The starting design is a 75-residue minibinder that lays its second and third helices against a largely helical face of its target, a bacterial carboxymuconolactone decarboxylase-like domain-containing protein.

Target: MTQSTPSQSTTTSPKPGGAPSGANTAQDRLARGRRALDSIDGEAGHNVIAALADIAPDFATYVIEFPFGDIYSRPGLDLRSREIATIAALTALGNASPQLKVHIHAGLNVGLSRTEITEVIMQMAVYAGFPAALNGLFAAKEVFAEADAKAGEAVSV

Starting binder: GRRRFYYSQEEKERMFREEFEDDDDEEAEVRLLRRILRKVLKGLSPEERRENAFEIFTFMMDIAHMYEEARRRRR

The two are predicted to dock like this:
């Protein structure tokens, strides 16, 4: 055999890359989470986090890092699409009306139109039945009425 | 457990009414949220808080929206 074999490393399986990128450090997760929370929940979200940080700072950090920093900030889906998916899931579950209203508000904040929100909710009748979709439409009408009242008050002043 | 973090719509509205102040200064909302959050977290271990994190956060977001509506009506 004339071949000189350097070490027998040719049988080594490829491994995933080395250390994670800086995007997944605790500081990166927190920074991403704060930006997403601001975009999704606005000033109300900021006030809730301020209250959480005063009462239970480790819990506040968890809320910012995981749902907002780790899930909602992933680059494969933009915030509009994430809120569409969330509104669809909560409508289909059928028993999360207060959570649904929060996310309809969030949908408007990230740029969903009322028509887009209504269409997402109506689509759930196909998969979760008419009672769930109807409850979702009632929640949306309440949020839209609140938005109309705010807009009418601001214009008249 | 999981069933311990549940509030009916009536219970939530009662908590809101009990803690709502007529003050309209810039910190009134955070004070209201603090008072309600302290009640919501009472008796929950750190593990229970994490298990119910989304439910707790969303409940508090709904309270914040209720405050904004109540303040708008009082303008």
């Amino acid at each position: 055999m004339t071949q000189s074999t350097p070490s027998q490393s040719t049988t080594t399986s490829p491994k995933p890359g080395g250390a994670p990128s800086g995007a997944n450090t605790a500081q990166d997760r927190l920074a991403r989470g704060r930006r997403a929370l601001d975009s999704i929940d606005g000033e109300a979200g900021h006030n809730v986090i301020a209250a959480l940080a005063d009462i239970a700072p480790d819990f506040a950090t968890y809320v910012i890092e995981f749902p907002f920093g780790d899930i909602y900030s992933r680059p494969g889906l933009d915030l509009r699409s994430r809120e569409i998916a969330t509104i669809a899931a909560l409508t289909a579950l059928g028993n999360a009306s207060p959570q649904l209203k929060v996310h309809i508000h969030a949908g408007l904040n990230v740029g969903l139109s009322r028509t887009e929100i209504t269409e997402v909710i109506m689509q759930m009748a196909v998969y979760a039945g008419f009672p769930a979709a109807l409850n979702g439409l009632f929640a949306a009408k309440e949020v839209f009425a609140e938005a109309d009242a705010k807009a009418g008050e601001a214009v008249s002043v | 457990g999981r069933r311990r973090f549940y509030y009916s719509q009536e219970e939530k509205e009662r908590m809101f009414r009990e803690e709502f102040e007529d003050d309209d200064d810039e910190e009134a909302e955070v004070r209201l949220l603090r008072r309600i959050l302290r009640k919501v977290l009472k008796g929950l271990s750190p593990e229970e808080r994490r298990e119910n994190a989304f439910e707790i956060f969303t409940f508090m977001m709904d309270i914040a929206h209720m405050y904004e509506e109540a303040r708008r009506r009082r303008r």

Every structure here is computed, and every binding outcome is inferred from those models rather than measured. Each candidate mutates the incumbent, the best design so far. Target residues are labelled as such, and all others belong to the binder.

## Candidate 1

Leu37 touches target Leu52 and Ile55, and Asp62 meets target Val102. Should the p.Leu37Ala, p.Asp62Tyr variant bind worse than the start?

Prediction: No, it should bind better, and it becomes the incumbent. Ala37 only grazes the target, while Tyr62, Gln9 and Lys12 reach target Pro98. That added packing may help, though neither mutation is tested alone.

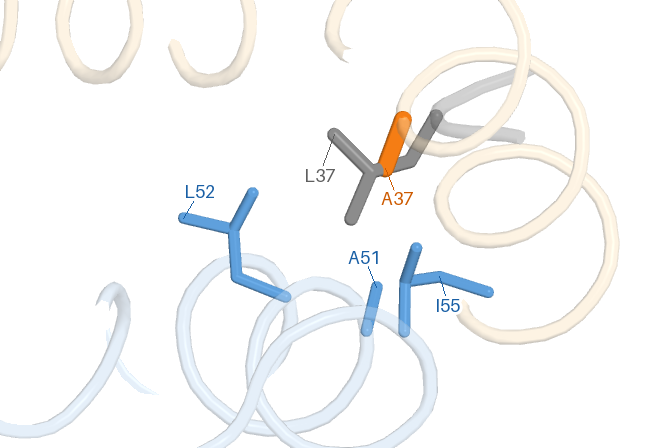
Mutation p.Leu37Ala beside target Ala51, Leu52 and Ile55, with the old side chain gray, the new orange and the target blue. Dashes in these pictures mark polar contacts in a single prediction; the text follows the consensus of the predictions, so the two can differ.

## Candidate 2

Glu29 hydrogen-bonds to target Asn47, Val30 touches target Asn47 and Ala51, and Arg49 meets target Phe59. Would p.Glu29Gln, p.Val30Tyr and p.Arg49Asn hurt binding?

Prediction: Yes, they are expected to hurt. Tyr30 gains a hydrogen bond to target Asp54, but lost packing around target Asn47 may outweigh it.

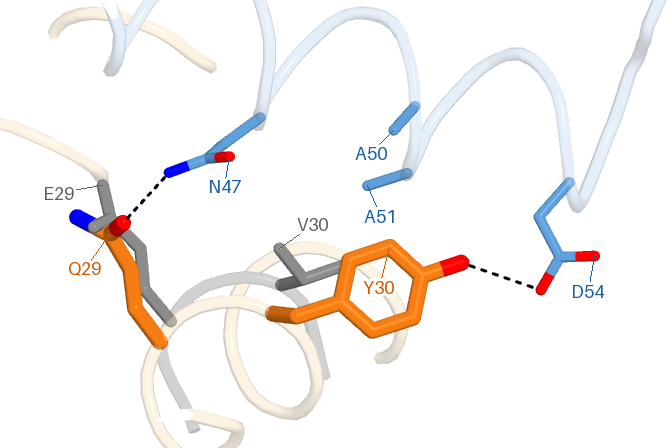
Mutations p.Val30Tyr and p.Glu29Gln near target Asn47 and Asp54.

## Candidate 3

Arg49 and Ala53 share target Phe59, while Thr58 meets target Gln99 and Val102. Do p.Arg49Leu, p.Ala53Trp and p.Thr58Phe weaken the interaction?

Prediction: Yes, the modelled interaction weakens greatly. Trp53 reaches target Pro67 and Phe58 reaches target His103, but Phe54 loses that proline, suggesting crowding.

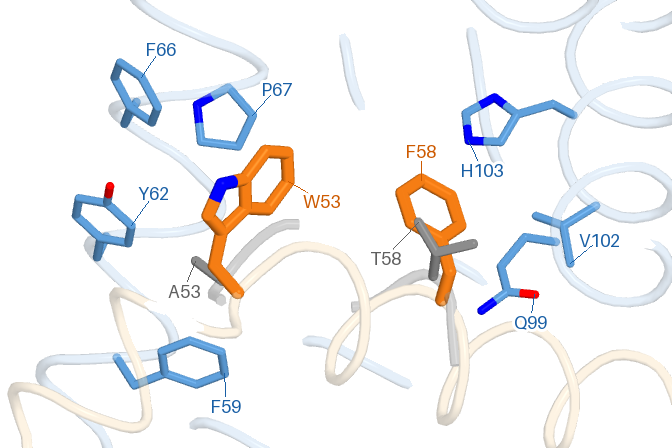
Mutations p.Ala53Trp and p.Thr58Phe near target Phe59, Pro67 and His103.

## Candidate 4

Ala53 touches target Phe59 and Tyr62, Phe57 occupies a hydrophobic pocket edged by target Asp41, and His65 meets target Val102 and His105. Should the p.Ala53Met, p.Phe57Tyr, p.His65Tyr variant bind worse?

Prediction: No, it should bind better, and all three carry forward. Met53 adds target Val63, Phe66 and Pro67, Tyr57 hydrogen-bonds to target Asp41, and Tyr65 adds target Ala44. Flexible hydrophobic filling and a polar partner for the aspartate plausibly both contribute.

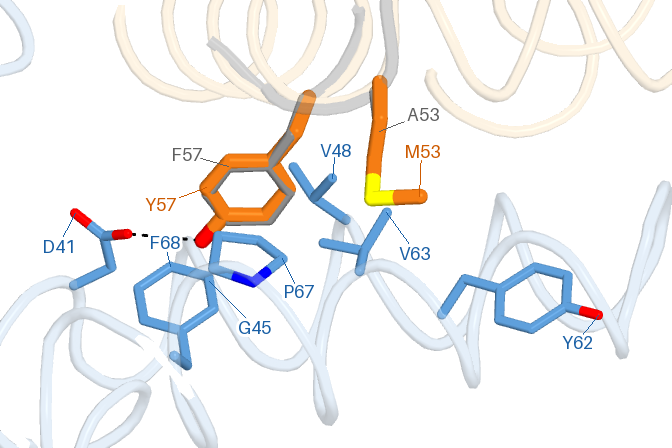
Mutations p.Phe57Tyr and p.Ala53Met near target Asp41, Val63 and Pro67.

## Candidate 5

Arg49 touches target Phe59, Phe54 covers target Pro67 and Phe68, and Met60 meets target Val48. Would p.Arg49Met, p.Phe54Met and p.Met60Leu hurt binding?

Prediction: No, they should help, giving a new incumbent. Met49 keeps target Phe59, Met54 keeps target Pro67, and Leu60 adds target Leu52. Together they may fit this nonpolar surface better.

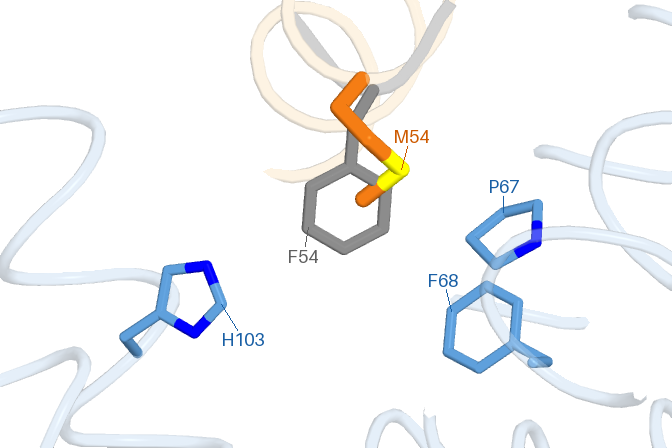
Mutation p.Phe54Met near target Pro67, Phe68 and His103.

## Candidate 6

Met49 rests on target Phe59, while Ala64 and Glu68 graze target Ala44. Do p.Met49Ile, p.Ala64Pro and p.Glu68Gln weaken the interaction?

Prediction: Yes, the computed weakening is severe. Ile49 keeps its partner and Pro64 meets target Ala44 and Val48, but Tyr65 loses that alanine. Proline, lacking a backbone hydrogen-bond donor, probably distorts the third helix.

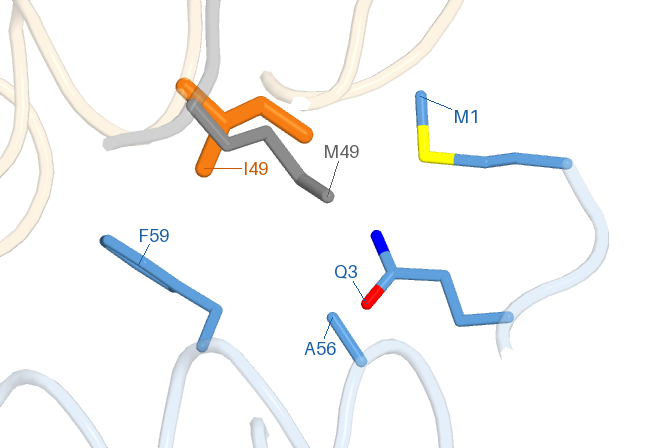
Mutation p.Met49Ile near target Ala56 and Phe59.

## Candidate 7

Arg34 forms a salt bridge with target Asp54, Glu68 grazes target Ala44, and Glu69 faces like-charged target Glu146. Should the p.Arg34Met, p.Glu68Phe, p.Glu69Lys variant bind worse?

Prediction: Yes, it should bind far worse. No reliable pose emerges, so contacts cannot explain why, although removing the salt bridge is a suspect.

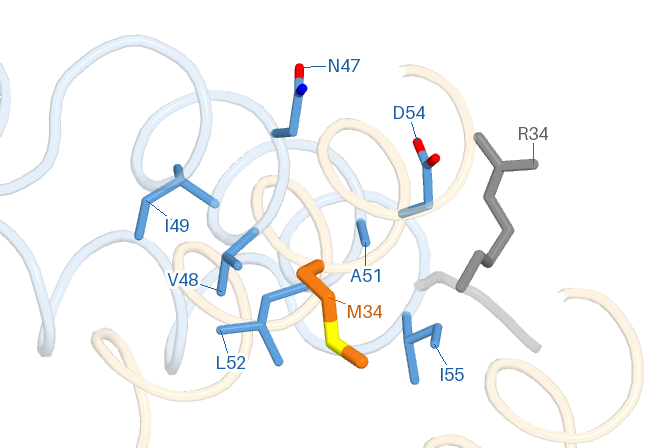
Mutation p.Arg34Met, laid onto the incumbent's pose, near target Asp54 and Ile55.

## Candidate 8

Val30 touches target Asn47, Ala50 and Ala51, Arg34 pairs with target Asp54, and Glu68 skims target Ala44. Would p.Val30Leu, p.Arg34Phe and p.Glu68Ile hurt binding?

Prediction: Yes, they are expected to hurt badly. None of the replacements holds a stable contact. Hydrophobic bulk seems a poor substitute for the charge pair.

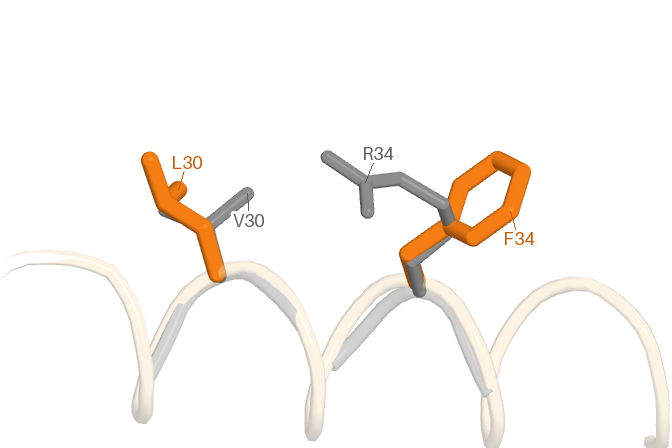
Mutations p.Val30Leu and p.Arg34Phe, with the incumbent laid onto the candidate's pose.

## Candidate 9

Leu33 touches target Asn47 and Val48, Met53 fills the patch around target Phe66, and Tyr65 spans target Ala44, Val102 and His105. Do p.Leu33Phe, p.Met53Ala and p.Tyr65Asp weaken the interaction?

Prediction: Yes, modelled binding falls sharply, and the binder cannot be placed with confidence. Stripping two packing side chains is a plausible cause, but there are no contacts to check.

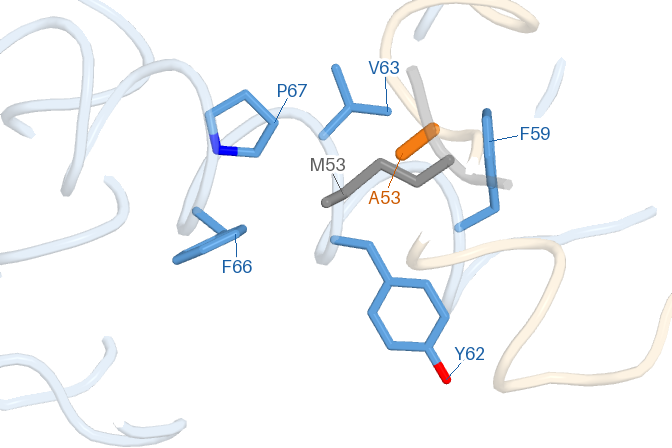
Mutation p.Met53Ala with target Phe59, Tyr62 and Phe66.

## Candidate 10

Met49, Met54 and Tyr62 touch target Phe59, Pro67 and Pro98, respectively. Should the p.Met49Gln, p.Met54Trp, p.Tyr62Asp variant bind worse?

Prediction: No, it should bind about the same, so the incumbent stays. Gln49 keeps its partner, Trp54 adds target Phe68, and Asp62 makes only glancing contact. Gain and loss may cancel, or these positions may be tolerant.

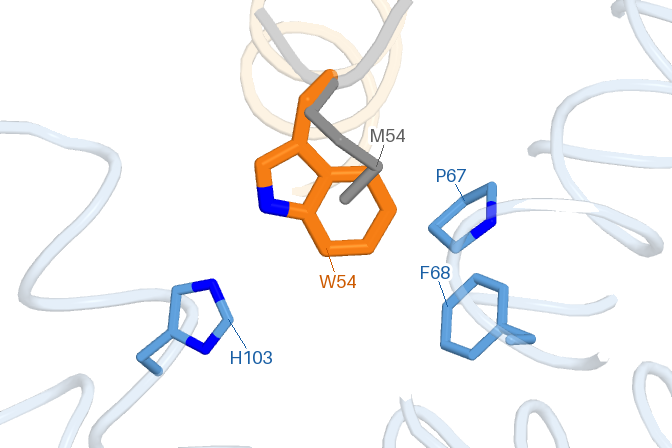
Mutation p.Met54Trp near target Pro67 and Phe68.

## Candidate 11

Leu41 grazes target Leu52 and Ile55, Arg50 meets target Tyr62, and Ile56 rests on target Phe59. Would p.Leu41Phe, p.Arg50Trp and p.Ile56Tyr hurt binding?

Prediction: Yes, they are expected to hurt. Phe41 and Trp50 both reach target Phe59, while Tyr56 nearly loses it. The three rings may compete for space.

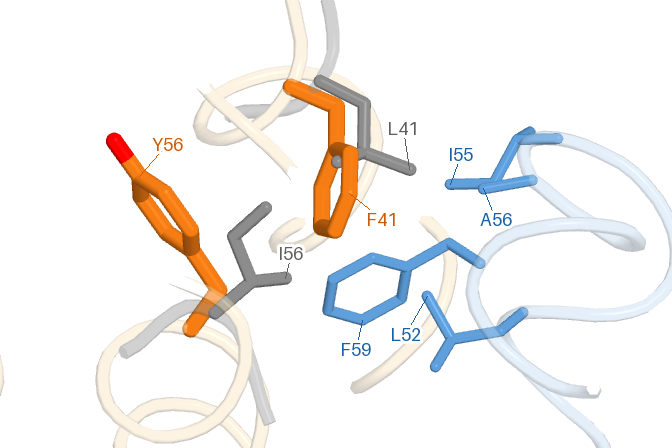
Mutations p.Leu41Phe and p.Ile56Tyr near target Leu52 and Phe59.

## Candidate 12

Arg34 pairs with target Asp54, Leu60 covers target Val48 and Leu52, and Tyr65 spans target Ala44, Val102 and His105. Do p.Arg34Lys, p.Leu60Tyr and p.Tyr65Glu weaken the interaction?

Prediction: Yes, the computed interaction is much weaker. Tyr60 keeps both partners, but Lys34 forms no salt bridge. Glu65 retains only target His105 and approaches target Glu146, which likely repels it.

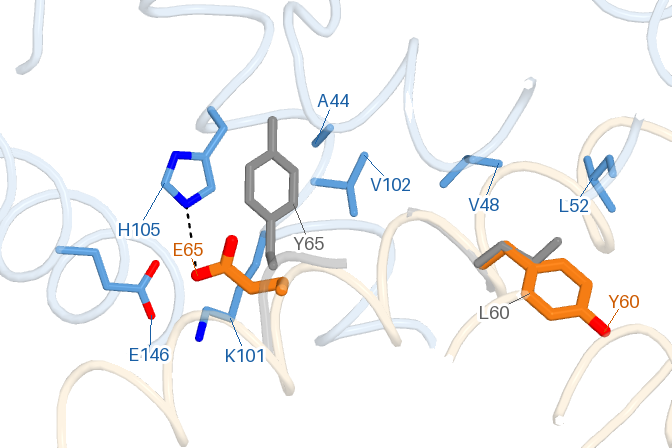
Mutations p.Tyr65Glu and p.Leu60Tyr near target Val48, His105 and Glu146.

## Candidate 13

Gln9 touches target Pro98, and Tyr65 lies across target Ala44, Val102 and His105. Should the p.Gln9Glu, p.Tyr65Ser variant bind worse?

Prediction: Yes, it should bind worse than the incumbent. Glu9 gains a salt bridge to target Lys101, apparently too little to offset Ser65 making no lasting contact.

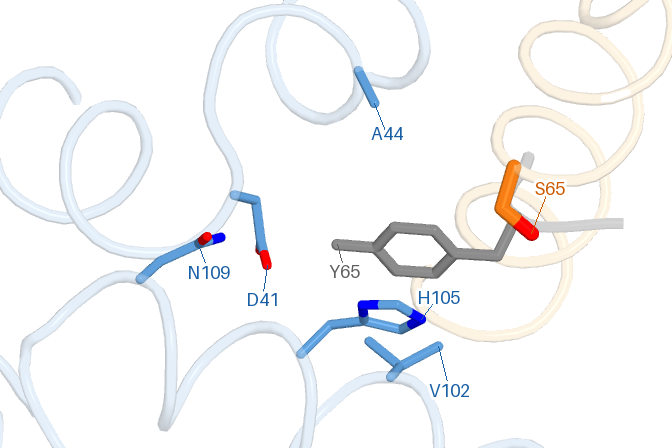
Mutation p.Tyr65Ser with target Ala44, Val102 and His105.

## Candidate 14

Tyr57 hydrogen-bonds to target Asp41, and Tyr65 reaches from target His105 to Ala44. Would p.Tyr57Phe and p.Tyr65Phe hurt binding?

Prediction: Yes, a loss is expected. Both rings stay packed, but the hydrogen bond and the contact with target Ala44 vanish. Only two hydroxyls are removed, so at least one seems to matter.

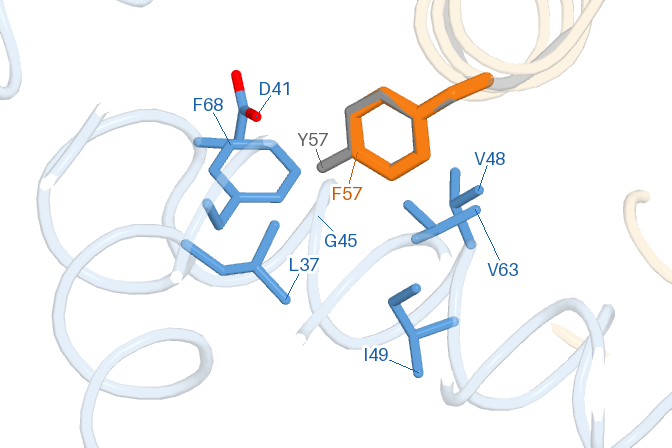
Mutation p.Tyr57Phe near target Asp41, Val48 and Phe68.

## Candidate 15

Arg38 skims target Ile55, Ile56 rests on target Phe59, and Glu68 grazes target Ala44. Do p.Arg38Asn, p.Ile56Met and p.Glu68Phe weaken the interaction?

Prediction: Yes, the modelled interaction weakens. Met56 keeps its partner and Phe68 gains target Lys150, so the contacts leave this result unexplained.

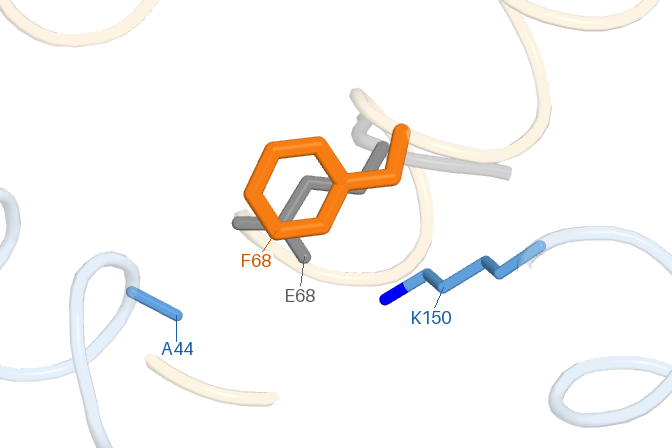
Mutation p.Glu68Phe near target Ala44 and Lys150.

## Candidate 16

Arg50 meets target Tyr62, Met54 meets target Pro67, and Met61 nestles among target Asp41, Ala44, Gly45, Val48 and Val102. Should the p.Arg50Met, p.Met54Tyr, p.Met61Asn variant bind worse?

Prediction: Yes, it should bind far worse. Met50 adds target Phe59, but Tyr54 leaves the proline and Asn61 offers only a hydrogen bond to target Asp41. Lost hydrophobic packing probably dominates.

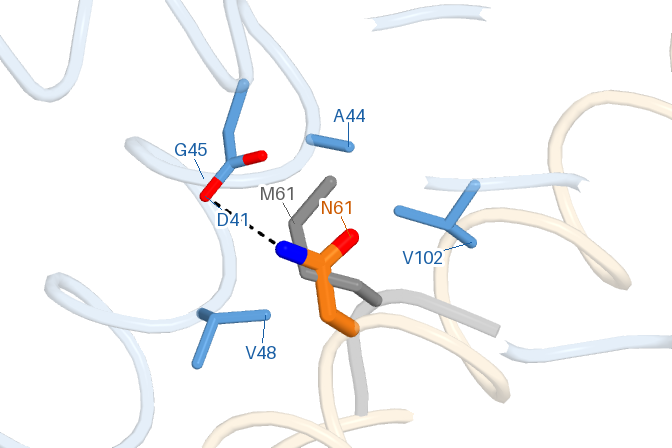
Mutation p.Met61Asn near target Asp41, Val48 and Val102.

## What the predictions favor

Candidate 5 is the best design, predicted to bind far better than the start. It carries p.Leu37Ala, p.Arg49Met, p.Ala53Met, p.Phe54Met, p.Phe57Tyr, p.Met60Leu, p.Asp62Tyr and p.His65Tyr.

Final binder: GRRRFYYSQEEKERMFREEFEDDDDEEAEVRLLRRIARKVLKGLSPEEMRENMMEIYTFLMYIAYMYEEARRRRR

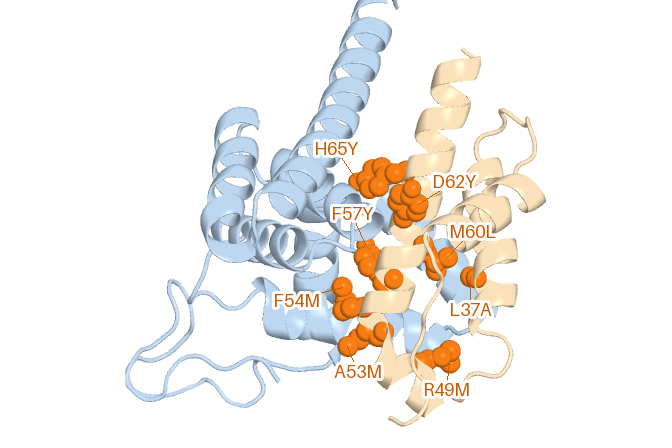
The final complex, with the target pale blue, the binder pale orange and side chains changed from the start as orange spheres.

The predictions favor a third helix that fills the target's hydrophobic face with flexible or medium-sized side chains, namely Met53, Leu60 and Met61. They favor tyrosine at binder position 57, hydrogen-bonded to target Asp41, and at 65, across target Ala44, Val102 and His105. On the second helix, they favor keeping Arg34 opposite target Asp54. Binder positions 49, 54 and 62 appear more forgiving.

Because the mutations come in groups, individual preferences remain inferences. The models argue against proline within the third helix, clusters of added aromatic rings around target Phe59, small or acidic residues at binder position 65, and trading Met61's broad packing for a hydrogen bond.